# Shaping a nanobody against a bacterial DUF3024 protein

The starting design is a nanobody that lays its second binding loop, CDR2, along a β-strand of its target, a bacterial DUF3024 domain-containing protein. Every structure and binding outcome here comes from computation, and none from measurement.

Target sequence: MPAEIAPMTDTERWVVRQAVNERYGREVEIQDVETEIRLHIDDRELTLCPGFYWTDERGCHFVLSKTGDTRYRCMFFWRIRDRFATGREEYDDIGDCVTTLLKMQADEEARRLTGEDASGNA

Starting design: QVKLQESGGGLVQPGESLTLSCAVSVRVSSILRLGWYRQAPGKQREMVASILTFGVKSYLDSVKGRFTVSRDNTKNTVKLQMNSLKPEDTAIYYCNAENTYGGRSYQYWGQGTQVTVSS

Residues are numbered sequentially along each chain, not by an antibody scheme. Binder Gly55 and Lys57 pair backbone to backbone with target Glu36 and Glu34, respectively, and the lysine also forms a salt bridge with Glu36. Binder Val56 rests on target Val33, Thr35 and Val63. Binder Leu32, Leu52, Thr53 and Phe54 cover a largely hydrophobic patch around target Phe77 and Ile80, while binder Arg33 hydrogen-bonds to target Tyr53.

## CDR2 and its CDR1 neighbors

Trial 1 combines Phe54Asp, Gly55His, Lys57Arg and Tyr59Asn. Its predicted binding is judged far worse than that of the reference, meaning the best design so far, here the starting one. Binder Phe54 originally lies against target Met75, Phe77, Ile80 and Arg83, a mostly nonpolar setting that probably suits aspartate poorly. The variant has no reliable pose, however, and no single change can be blamed.

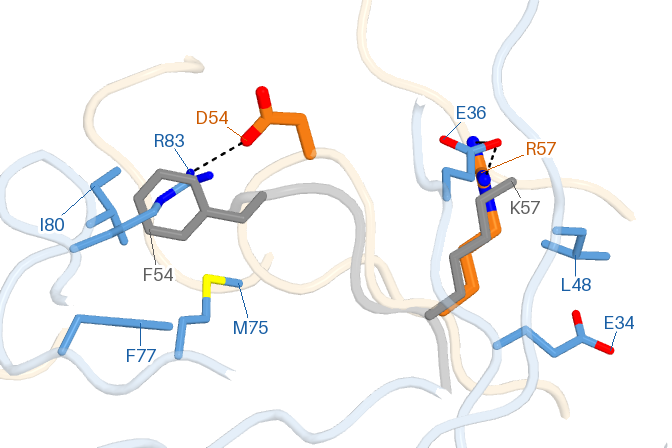
Lys57Arg and Phe54Asp near target Glu34, Glu36, Phe77 and Ile80, with old side chains gray, new ones orange and target residues blue. The close-ups each come from a single predicted structure, whose polar contacts are dashed; a bond that most other predictions lack is treated as absent in the text.

Trial 2 makes Phe54Leu, Ser58Gly and Asn99Gly. On this prediction, they would make binding much weaker. The replaced serine and asparagine only graze the target. Leucine may fill the phenylalanine's space incompletely, and the glycines may loosen the backbone, but there is no dependable pose to show it.

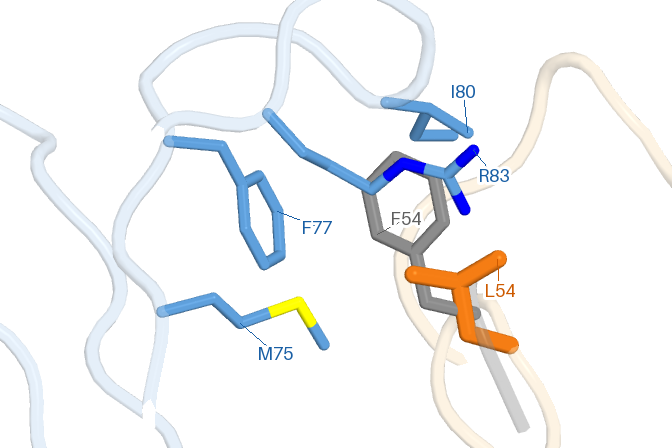
Phe54Leu beside target Met75, Phe77, Ile80 and Arg83.

Trial 3 is Tyr59Arg, after which the binder is expected to bind about as before. A glancing contact with target Glu34 becomes a salt bridge, whose attraction may only repay the cost of taking both charges out of water. The tyrosine stays.

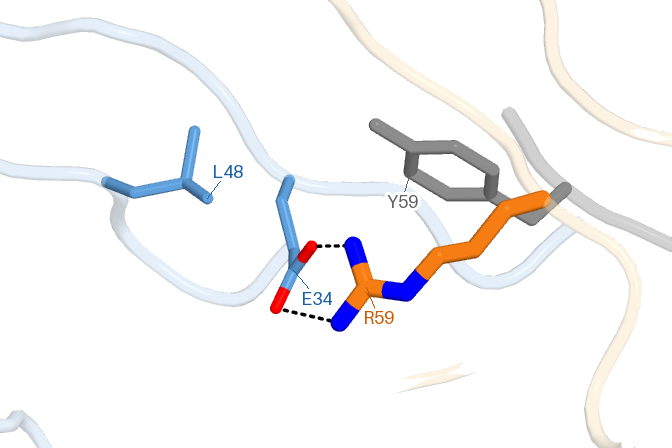
Tyr59Arg with target Glu34 and Leu48.

With Ser29Gly, Ile31Ala and Leu52Phe in place in trial 4, the binder is predicted to underperform the reference badly. The first two positions originally brush target Ile80, whereas Leu52 fits against target Tyr53 and Phe77. A larger ring might crowd that site, though the variant cannot be placed with confidence and the causes remain mixed.

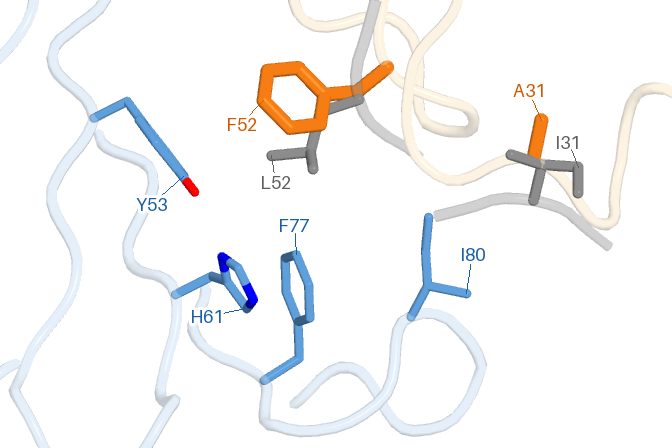
Leu52Phe and Ile31Ala near target Tyr53, His61, Phe77 and Ile80.

The trial 5 variant, with Ser30Trp, Phe54Leu and Lys57Glu, is expected to bind far less avidly than the reference. Again no trustworthy pose emerges. Plausible costs include new bulk near target Ile80, loss of the binder's Phe54 ring, and repulsion from target Glu36 where there was a salt bridge.

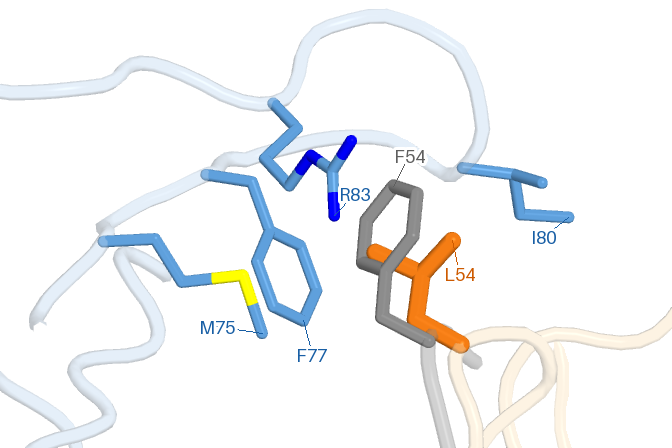
Phe54Leu, with the variant laid onto the reference pose, beside target Met75, Phe77, Ile80 and Arg83.

For Leu32Thr in trial 6, the computed binding verdict is unfavorable. Leucine presses on target Ile80, but the shorter, more polar threonine hardly reaches it, and binder Phe54 loses its packing there too. This suggests that Leu32 helps hold the hydrophobic cluster together.

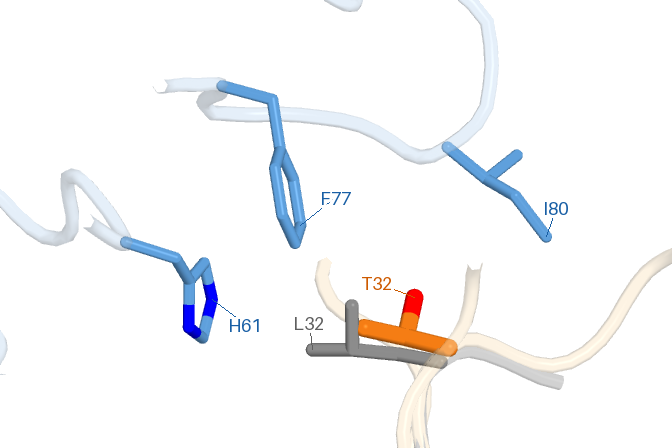
Leu32Thr near target His61, Phe77 and Ile80.

## The paired strand and the adjoining patch

Trial 7 tests Lys57Leu, and its predicted binding is judged better. The backbone hydrogen bond to target Glu34 survives, and the side chain now lies against that residue, giving up its packing and salt bridge with target Glu36. Binder Val56 also loses its packing against target Thr35. Covering the nonpolar stem of Glu34 may be worth more than the ion pair. This variant becomes the reference.

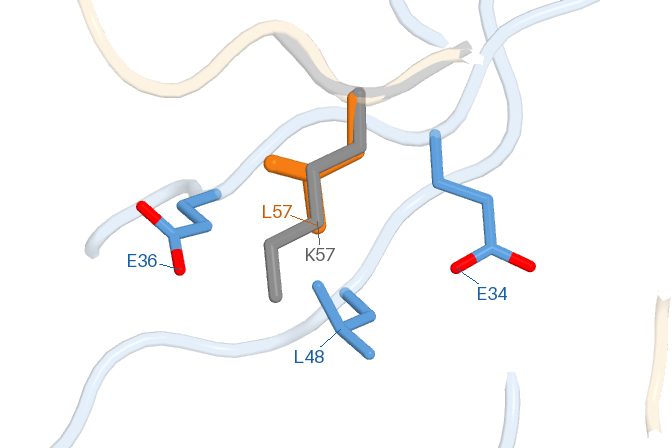
Lys57Leu with target Glu34, Glu36 and Leu48.

Trial 8 brings Leu52Ile, Phe54Asp and Ser58Lys, which on this prediction would make binding much weaker. Isoleucine keeps target Tyr53 but loses Phe77, and aspartate trades the ring's packing for a backbone hydrogen bond to target Arg83. Lysine bonds to the backbone of target Asp32, while binder Arg33 loses its bond to target Tyr53. The new polar contacts apparently cannot replace the hydrophobic ones.

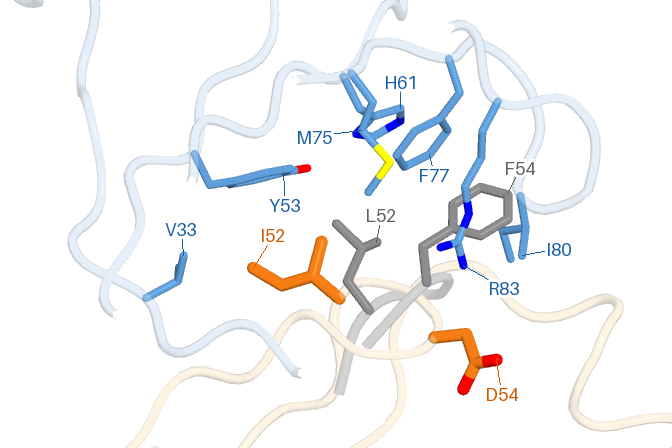
Phe54Asp and Leu52Ile among target Tyr53, Met75, Phe77 and Arg83.

After Leu52Val, Phe54Arg, Gly55Asp and Leu57Phe in trial 9, the binder is expected to bind far more loosely. Binder Asp55 keeps the backbone pairing and gains a salt bridge to target Arg83, and binder Phe57 covers target Glu34 and Glu36. Yet neither Val52 nor Arg54 of the binder packs against target Phe77, a loss shared with trial 8 and a plausible cause.

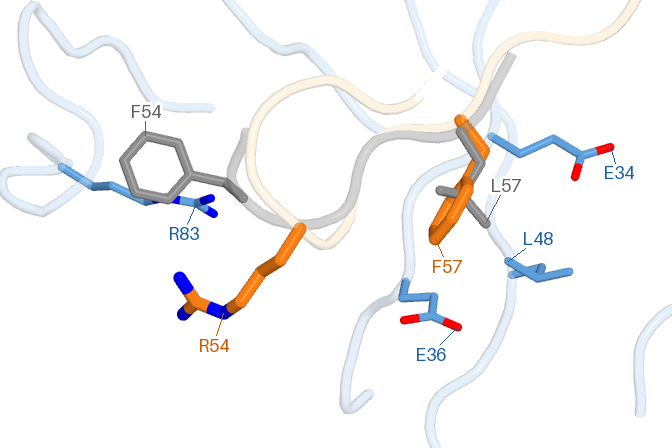
Phe54Arg and Leu57Phe, with the old binder laid onto the new pose, near target Glu34, Glu36 and Arg83.

With Thr53Val in place in trial 10, the binder roughly matches the reference in predicted binding. These similarly shaped side chains both touch target Phe77 and Ile80, so the hydroxyl seems dispensable. The change is not kept.

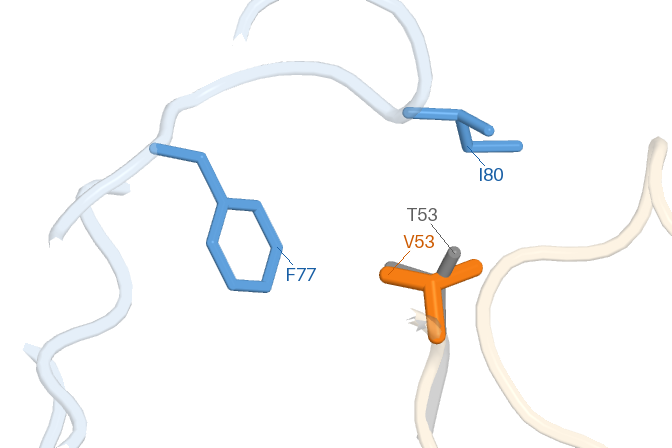
Thr53Val against target Phe77 and Ile80.

## CDR3 and the surfaces around the patch

The trial 11 variant carries Ser58Phe, Thr100Glu, Gly103Leu and Gln107His, and is predicted to bind more avidly than the reference. Where serine only skims the surface, binder Phe58 spreads over target Gln31, Val33 and Tyr53. In CDR3, Leu103 reaches target Arg58, Glu100 grazes target His61 and Trp78, and His107 makes no lasting contact. The added packing probably outweighs the lost bond between binder Arg33 and target Tyr53, although no change is isolated. All four enter the reference.

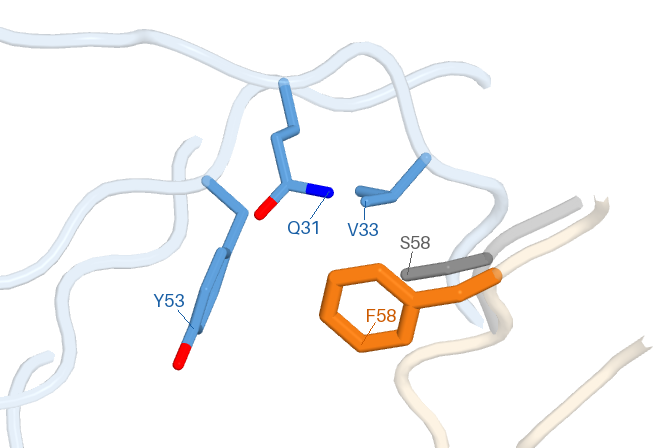
Ser58Phe beside target Gln31, Val33 and Tyr53.

For Leu32Tyr in trial 12, the predicted verdict on binding is unfavorable. Tyrosine replaces light contacts with a hydrogen bond to target His61 and packing against target Arg79 and Ile80. Elsewhere, amid other gains, binder Val56 and Leu103 lose their hold on target Thr35 and Arg58. The ring may shift the binder, but the contacts do not clearly explain the result.

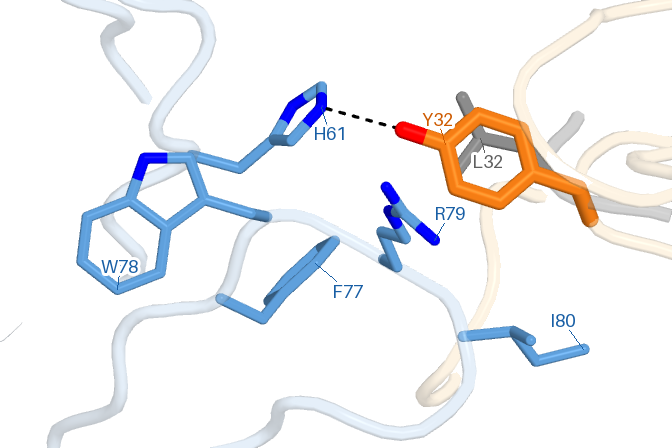
Leu32Tyr among target His61, Phe77, Arg79 and Ile80.

Trial 13 joins Thr53Val, Phe54Tyr and Tyr101Arg, and its computed binding is judged about equivalent. Binder Tyr54 retains the phenylalanine's contacts and adds a hydrogen bond to the backbone of target Ile80. Valine packs as threonine does, and arginine finds no stable partner. Keeping an aromatic ring appears sufficient, and the reference stands.

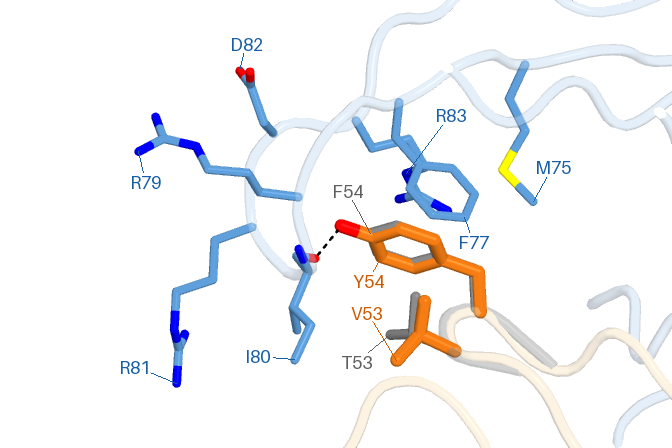
Phe54Tyr and Thr53Val with target Met75, Phe77, Ile80 and Arg83.

Trial 14 is Leu52Thr, which on this prediction would make binding much weaker. Packing against target Tyr53 and Phe77 disappears, and the neighboring binder Thr53 also loses Phe77. As a lone change, it gives the clearest evidence that this position needs a nonpolar side chain with leucine's reach.

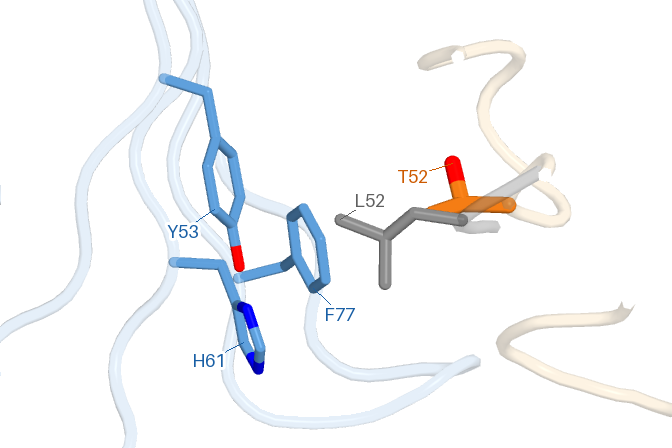
Leu52Thr near target Tyr53, His61 and Phe77.

After Thr53Val, Glu98Lys and Tyr101Arg in trial 15, the binder is expected to bind more tightly. Valine keeps the contacts with target Phe77 and Ile80, and neither CDR3 position touches the target steadily, so contacts do not explain the gain. Added positive charge might favor this acidic target at a distance. Glu98Lys is the only change absent from the neutral trial 13, but it is never tested alone. All three are carried forward.

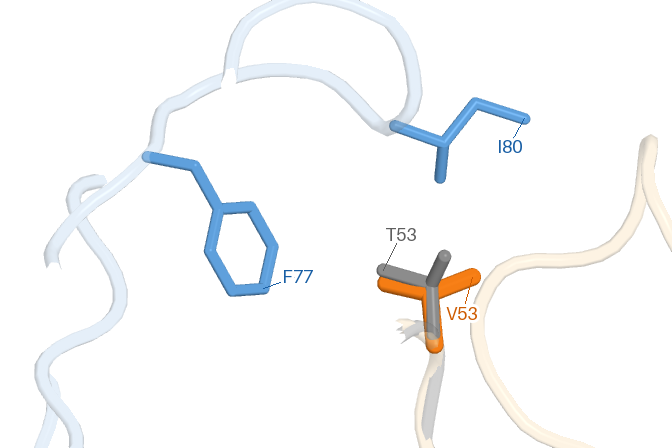
Thr53Val beside target Phe77 and Ile80.

With Val53Thr, Leu57Lys and Leu103Gly in place in trial 16, the binder is predicted to underperform the reference. The salt bridge to target Glu36 returns, but packing against target Arg58 vanishes, as does a hydrogen bond from binder Glu100 to target His61. The result agrees with trials 7 and 11 without separating the three reversions, and none is kept.

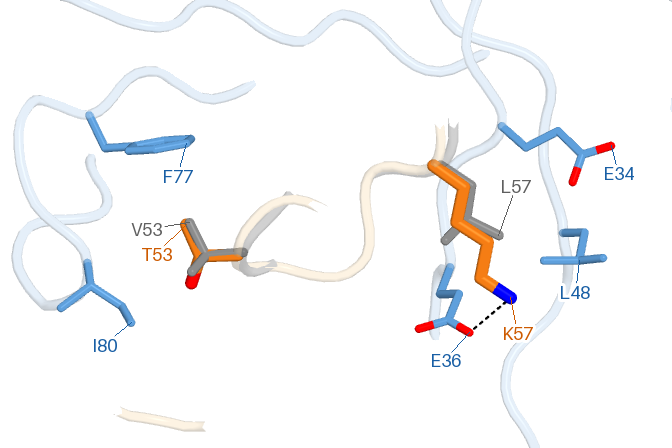
Leu57Lys and Val53Thr near target Glu34, Glu36, Phe77 and Ile80.

## The whole interface

The best design is that of trial 15, with a confidently modelled interface and far better predicted binding than the start. It carries Thr53Val, Lys57Leu, Ser58Phe, Glu98Lys, Thr100Glu, Tyr101Arg, Gly103Leu and Gln107His.

Final design: QVKLQESGGGLVQPGESLTLSCAVSVRVSSILRLGWYRQAPGKQREMVASILVFGVLFYLDSVKGRFTVSRDNTKNTVKLQMNSLKPEDTAIYYCNAKNERGLRSYHYWGQGTQVTVSS

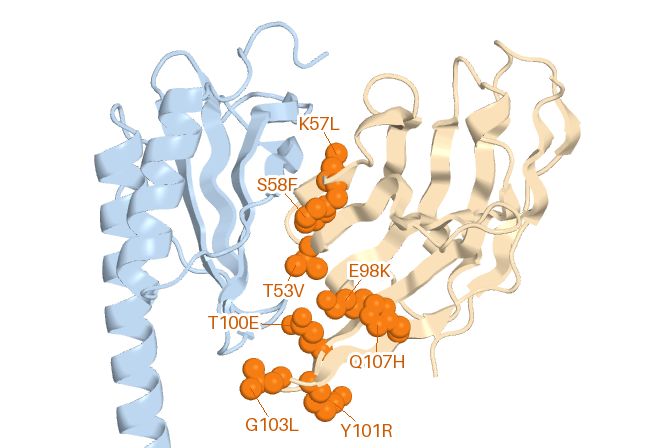
The final complex, with the target pale blue, the binder pale orange and side chains that differ from the start as orange spheres.

The predictions favor a binder that pairs its backbone at positions 55 and 57 with target Glu36 and Glu34, keeps Val56 between them, and covers the patch around target Phe77 and Ile80. That cover calls for leucine at binder positions 32 and 52, valine or threonine at 53, and an aromatic ring at 54. Leucine is preferred to lysine at 57. Binder Phe58, Glu100 and Leu103, favored as part of a group, extend the interface over target Gln31, His61 and Arg58, respectively.

The predictions disfavor threonine or tyrosine at binder position 32, and every tested variant that replaces Leu52 or removes the ring at 54. Above all, they argue against giving up hydrophobic packing for an extra salt bridge or hydrogen bond.